The target is a CUB domain-containing protein from Perissodactyla, possibly a single domain of it. The site consists mainly of strands, with neighboring loops and a helical stretch.

Target sequence: MRLSSTFTWALLFSTGYSGCGGLLTDLSGRISNYIGPKTVCVWTIQMTPGLDVAMAIPGLNLTCHKEYVEIQDGPPGSASYGKICEGLGLTFRSSSNILTVKYTRKPDHPASSFDVYYYGEPEGSRGQGYC

The binder is a nanobody (VHH), starting from: EVQLLESGGGEVQPGGSLRLSCAASGSISSAYTMSWYRQAPGKQREWVSTIVRHGILIYAESVKGRFTISRDNAKNTLYLQMSSLRAEDTAVYYCARLDKLGHGTFIMLDYWGQGTLVTVKP

Structures and outcomes reflect how a prediction model sees the interface, rather than laboratory measurements. Numbering runs sequentially along each chain, not by an antibody scheme. All edits are in the binder, whose binding loops are CDR1, CDR2 and CDR3.

## Trial 1

Problem: What does p.Ile56Phe in CDR2 do to the starting design?

Solution: It is predicted to be neutral, so the start remains the running best. Isoleucine rests against target Leu11, Phe13 and Tyr119. Phenylalanine keeps Tyr119 and exchanges the others for Trp9, apparently an even trade of hydrophobic contacts.

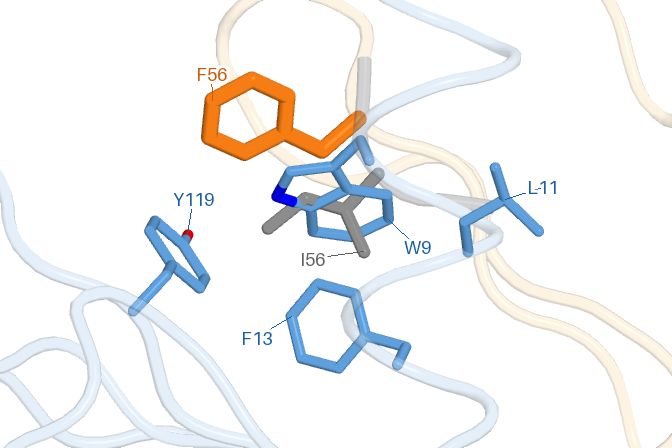
The p.Ile56Phe edit, old side chain gray and new orange, with target Trp9, Leu11, Phe13 and Tyr119 in blue. In every panel, a dashed line is a polar contact in that particular model; the text goes by what most predictions agree on, which may be fewer bonds.

## Trial 2

Problem: How does p.His54Asn in CDR2 fare?

Solution: It is predicted to be harmless, but is not kept. Histidine lies against target Tyr119, which the smaller asparagine only grazes. Binder Leu101 meanwhile gains contact with target Arg93, perhaps compensating.

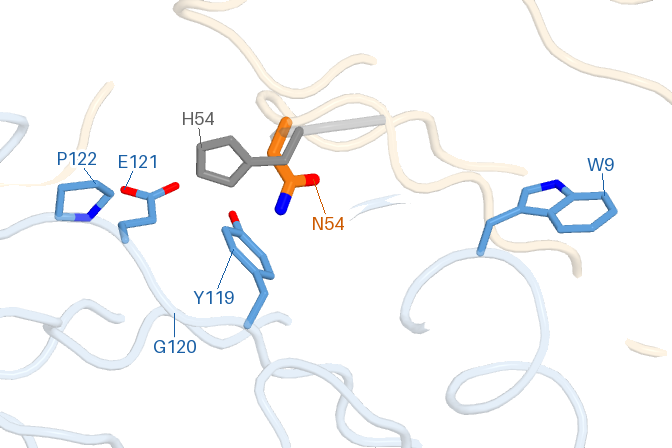
The p.His54Asn edit with target Tyr119, Gly120 and Glu121.

## Trial 3

Problem: What follows from p.Arg53Ile in CDR2 with p.Leu101Trp and p.Gly104Ile in CDR3?

Solution: The combination is expected to hurt and is dropped. It removes the arginine that pairs with target Glu121 and adds bulk near target Tyr81, Phe92 and Arg93. The variant cannot be placed reliably, and no single edit can be blamed.

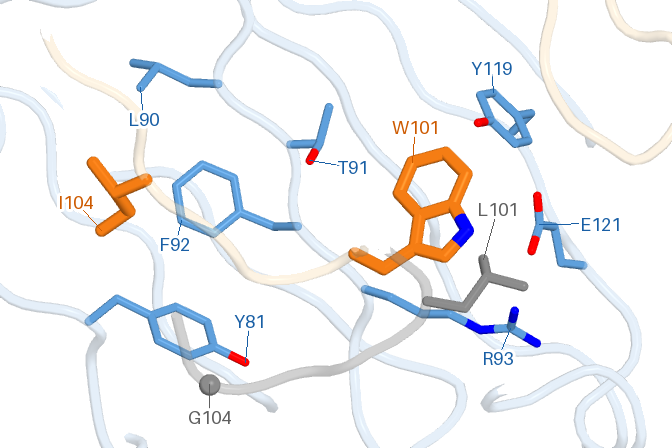
The p.Leu101Trp and p.Gly104Ile edits with target Tyr81, Phe92 and Arg93.

## Trial 4

Problem: Does p.Arg53His in CDR2 change the prediction?

Solution: It is expected to make little difference, and Arg53 stays. Histidine replaces the salt bridge to target Glu121 with a hydrogen bond and loses contact with target Tyr119. Relief from repulsion by target Arg93 may offset those losses.

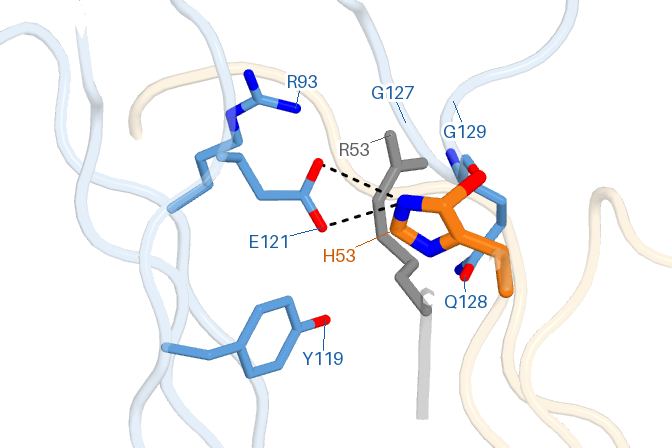
The p.Arg53His edit with target Arg93, Tyr119 and Glu121.

## Trial 5

Problem: How do p.Ile56Val in CDR2 and p.Gly104Arg in CDR3 fare together?

Solution: This variant is a poorer predicted binder and is set aside. Valine shortens a side chain touching target Leu11, Phe13 and Tyr119, while arginine adds size and charge near target Tyr81 and Phe92. Either could matter, but no dependable structure shows how.

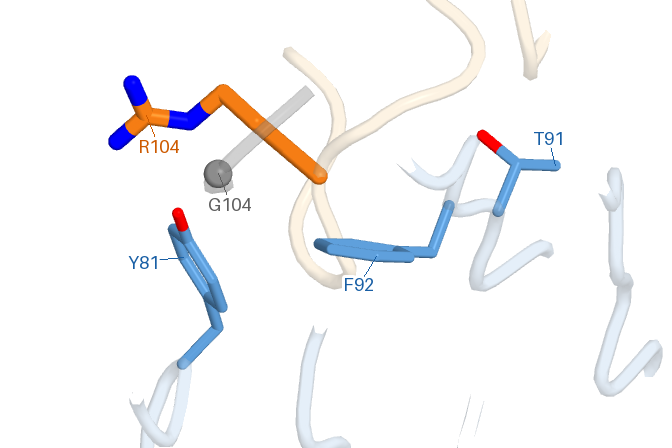
The p.Gly104Arg edit, laid onto the earlier design's pose, with target Tyr81, Thr91 and Phe92.

## Trial 6

Problem: What comes of pairing p.Leu101Ile with p.Ile107Gly in CDR3?

Solution: The pair is predicted to be beneficial and joins the running best. Both old residues only brush the target. Now Ile101 meets target Thr91 and Phe92, Gly107 forms backbone hydrogen bonds with Thr91, and binder His103 bonds to target Asp52 and Ser94. Despite some lost packing elsewhere, the loop seems to fit the target strand more closely, though neither edit is isolated.

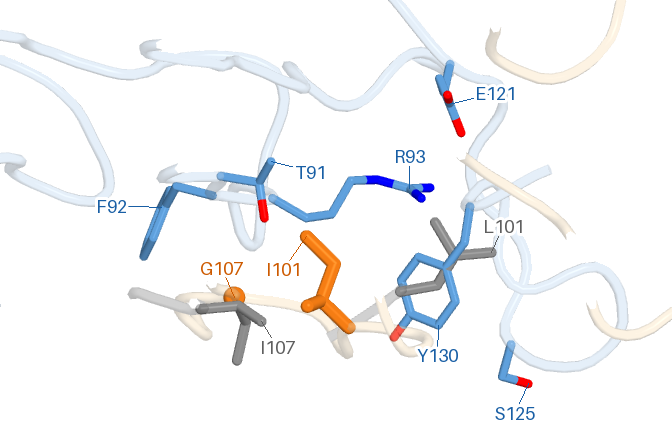
The p.Leu101Ile and p.Ile107Gly edits with target Thr91, Phe92 and Arg93.

## Trial 7

Problem: What happens with p.Val52Ala and p.Ile56Leu in CDR2, plus p.Gly104Leu in CDR3?

Solution: The set is predicted to be strongly deleterious and is discarded. In the running best, Val52 and Ile56 touch target Tyr119, and the Gly104 backbone bonds to target Tyr81 and Arg93. Alanine may weaken the packing, or Leu104 may crowd that close approach, but the variant's placement is too uncertain to tell.

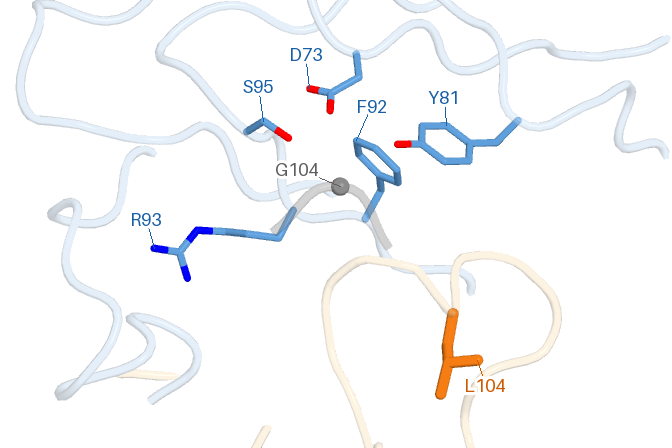
The p.Gly104Leu edit, laid onto the earlier design's pose, with target Tyr81, Phe92 and Arg93.

## Trial 8

Problem: What is the effect of p.Ile58Tyr in CDR2?

Solution: It is predicted to be harmful, so Ile58 stays. Isoleucine fits against target Phe13 and Tyr117. A larger ring with a polar tip may not suit that space, although no trustworthy pose confirms this.

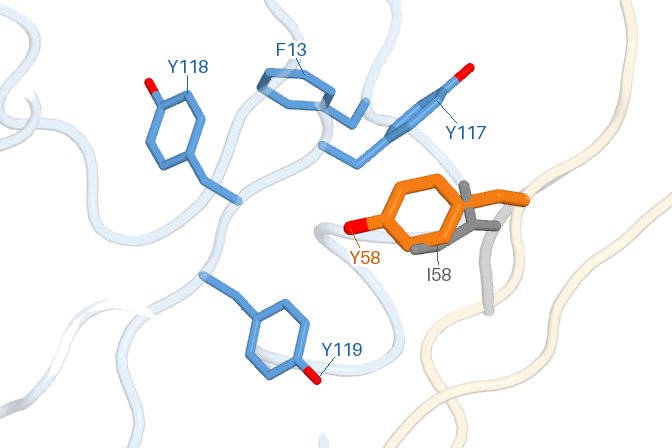
The p.Ile58Tyr edit with target Phe13 and Tyr117.

## Trial 9

Problem: How does p.Leu109Thr in CDR3 compare with the running best?

Solution: The edit is predicted to be neutral and is not adopted. Leucine's packing against target Gly89 gives way to a backbone hydrogen bond with the same residue, plausibly a contact of similar worth.

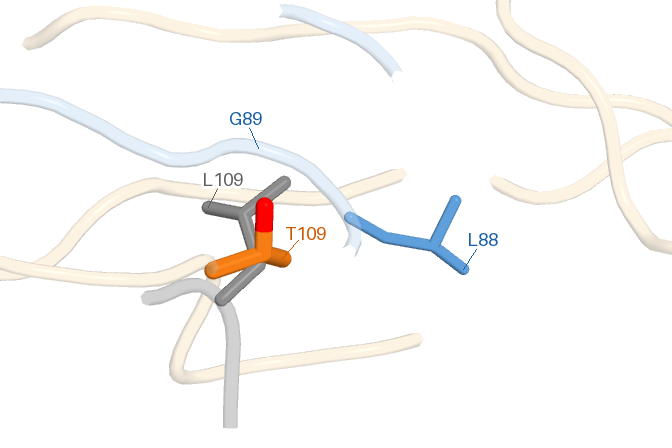
The p.Leu109Thr edit with target Leu88 and Gly89.

## Trial 10

Problem: What does p.Gly107Val do in CDR3?

Solution: It is predicted to be harmless, though Gly107 remains. Valine keeps the backbone hydrogen bonds to target Thr91, suggesting that this pairing does not require glycine's flexibility.

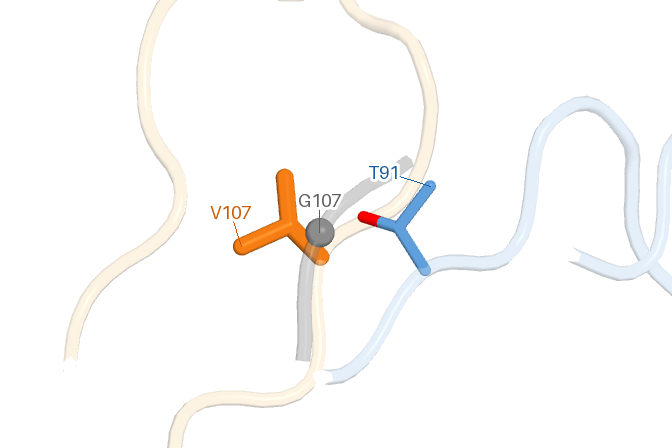
The p.Gly107Val edit with target Thr91.

## Trial 11

Problem: How does the design respond to p.Val52Leu in CDR2?

Solution: The edit is expected to help and is carried forward. Both residues contact target Tyr119, but the longer leucine may cover its ring better. Elsewhere, binder His103 gains contact with target Arg126, and binder Leu109 with target Leu88.

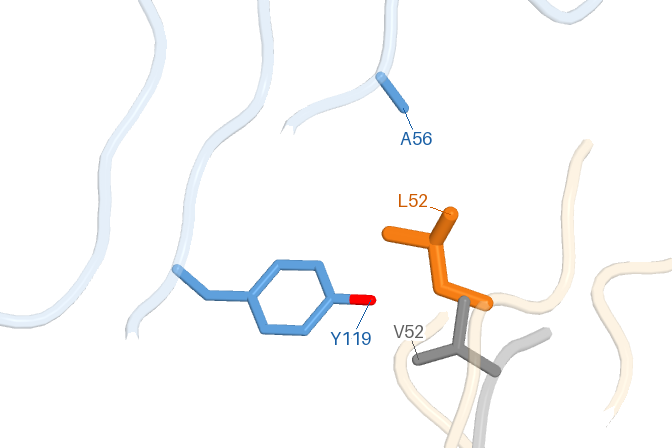
The p.Val52Leu edit with target Ala56 and Tyr119.

## Trial 12

Problem: What does p.Ile56Leu in CDR2 do on its own?

Solution: Little change is expected, and Ile56 stays. Both isomers reach target Trp9, Phe13 and Tyr119, although binder Gly107 loses a hydrogen bond to target Thr91. This tolerance points toward the other edits in trial 7, allowing for the different background.

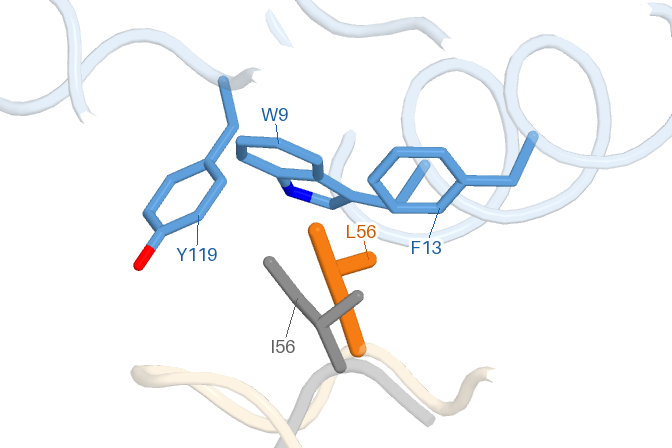
The p.Ile56Leu edit with target Trp9, Phe13 and Tyr119.

## Trial 13

Problem: What results from p.Leu52Tyr in CDR2 with p.Gly102Ala and p.Thr105Ser in CDR3?

Solution: The result is a poorer predicted binder, so none is kept. Tyr52 adds contact with target Ala56, position 102 still skims target Arg93, and Ser105 gains a backbone bond to that arginine. Binder Leu109 loses target Leu88, but these contacts do not clearly explain the decline.

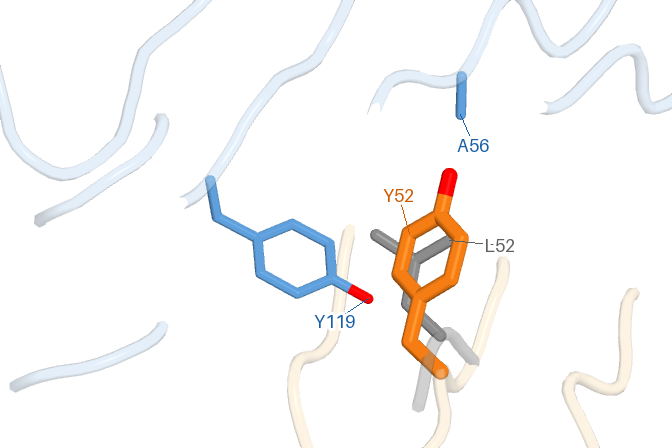
The p.Leu52Tyr edit with target Ala56 and Tyr119.

## Trial 14

Problem: How does p.His103Arg in CDR3 fare?

Solution: It is predicted to be helpful and enters the running best. Histidine hydrogen-bonds to target Asp52, Ser94 and Arg126. Arginine instead forms a salt bridge with Asp52 and bonds to the backbone of target Ser95, while binder Thr105 pairs with the backbone of target Arg93. A long, positive side chain probably suits the acidic partner.

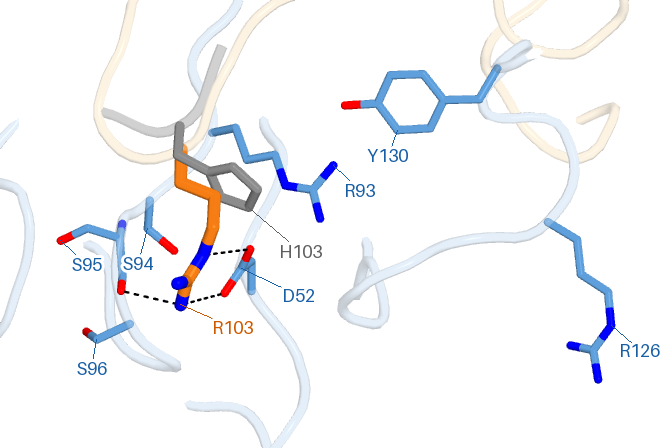
The p.His103Arg edit with target Asp52, Arg93 and Ser95.

## Trial 15

Problem: What is the effect of p.Leu109Trp in CDR3?

Solution: It is expected to hurt, and Leu109 stays. Leucine touches target Gly89, whereas tryptophan contacts and hydrogen-bonds to both Leu88 and Gly89. However, binder Ile58 loses target Phe13, and binder Ile101 loses target Thr91 and Phe92. Accommodating the large ring may shift the binder at the expense of other contacts.

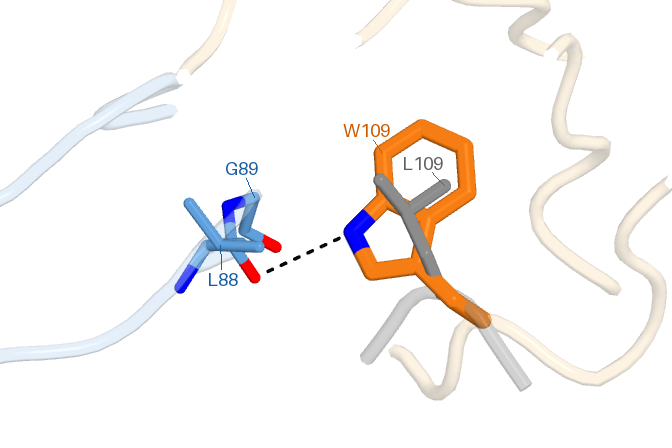
The p.Leu109Trp edit with target Leu88 and Gly89.

## Trial 16

Problem: What happens when p.Thr33Leu in CDR1 accompanies p.Ile101Leu and p.Phe106Tyr in CDR3?

Solution: The variant is a far better predicted binder, and all three edits are kept. Leu33 only grazes target Thr91, where threonine has no steady contact. The restored Leu101 retains its predecessor's packing and adds backbone bonds to target Arg93 and Gly127. Tyr106 keeps target Tyr81 and Phe92 but loses Ile71 and Ile84.

Elsewhere, binder Ser29, Ser30 and Tyr32 gain hydrogen bonds to target Tyr130, Gly129 and Tyr119, respectively. This engagement of CDR1 may outweigh the losses, including contacts at binder Arg103 and Gly107, but no edit can be credited alone.

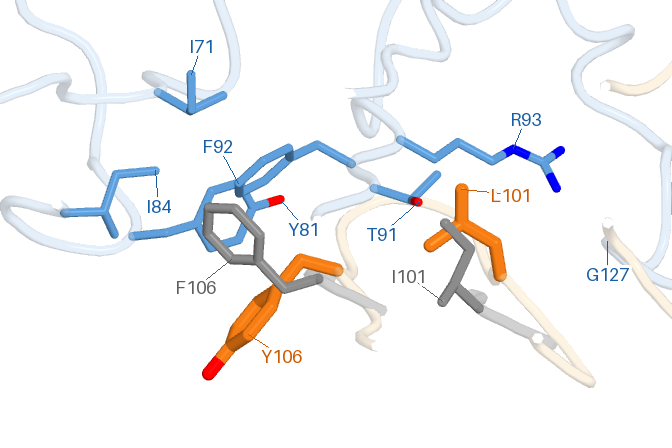
The p.Ile101Leu and p.Phe106Tyr edits with target Tyr81, Phe92, Arg93 and Gly127.

## What the predictions favor

The overall best is the trial 16 design, a far better predicted binder than the start, with a confidently modelled interface. It carries p.Thr33Leu, p.Val52Leu, p.His103Arg, p.Phe106Tyr and p.Ile107Gly.

Final sequence: EVQLLESGGGEVQPGGSLRLSCAASGSISSAYLMSWYRQAPGKQREWVSTILRHGILIYAESVKGRFTISRDNAKNTLYLQMSSLRAEDTAVYYCARLDKLGRGTYGMLDYWGQGTLVTVKP

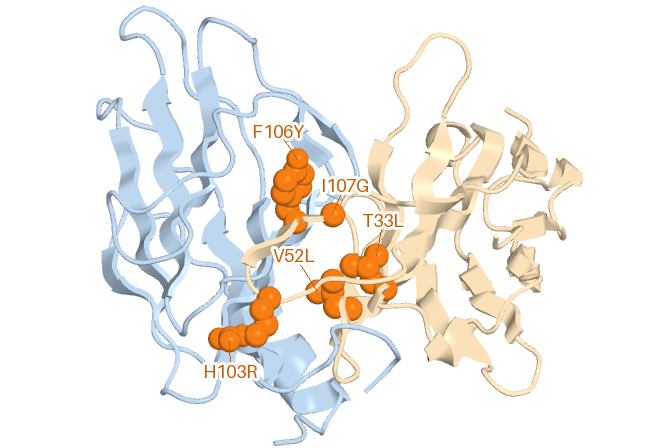
The whole final complex, target pale blue and binder pale orange, with side chains that differ from the start as orange spheres.

The predictions favor a CDR3 whose backbone pairs with target Thr91 to Arg93, with glycine retained at binder position 104 and glycine or valine at 107. Arginine at 103 complements target Asp52. Binder Leu33, Leu101 and Tyr106 are favored as a set, alongside CDR1 backbone bonds to the target's C-terminal loop.

In CDR2, medium-sized hydrophobic residues suit the target's aromatic patch of Phe13, Tyr117 and Tyr119: leucine at 52, isoleucine at 58, and isoleucine or leucine at 56, which also accepts phenylalanine. Arginine or histidine at 53 supplies a polar partner for target Glu121.

The predictions disfavor tyrosine at binder position 58 and tryptophan at 109. Bulky residues at 104 and tyrosine at 52 also warrant caution, though they appear only in combination with other edits.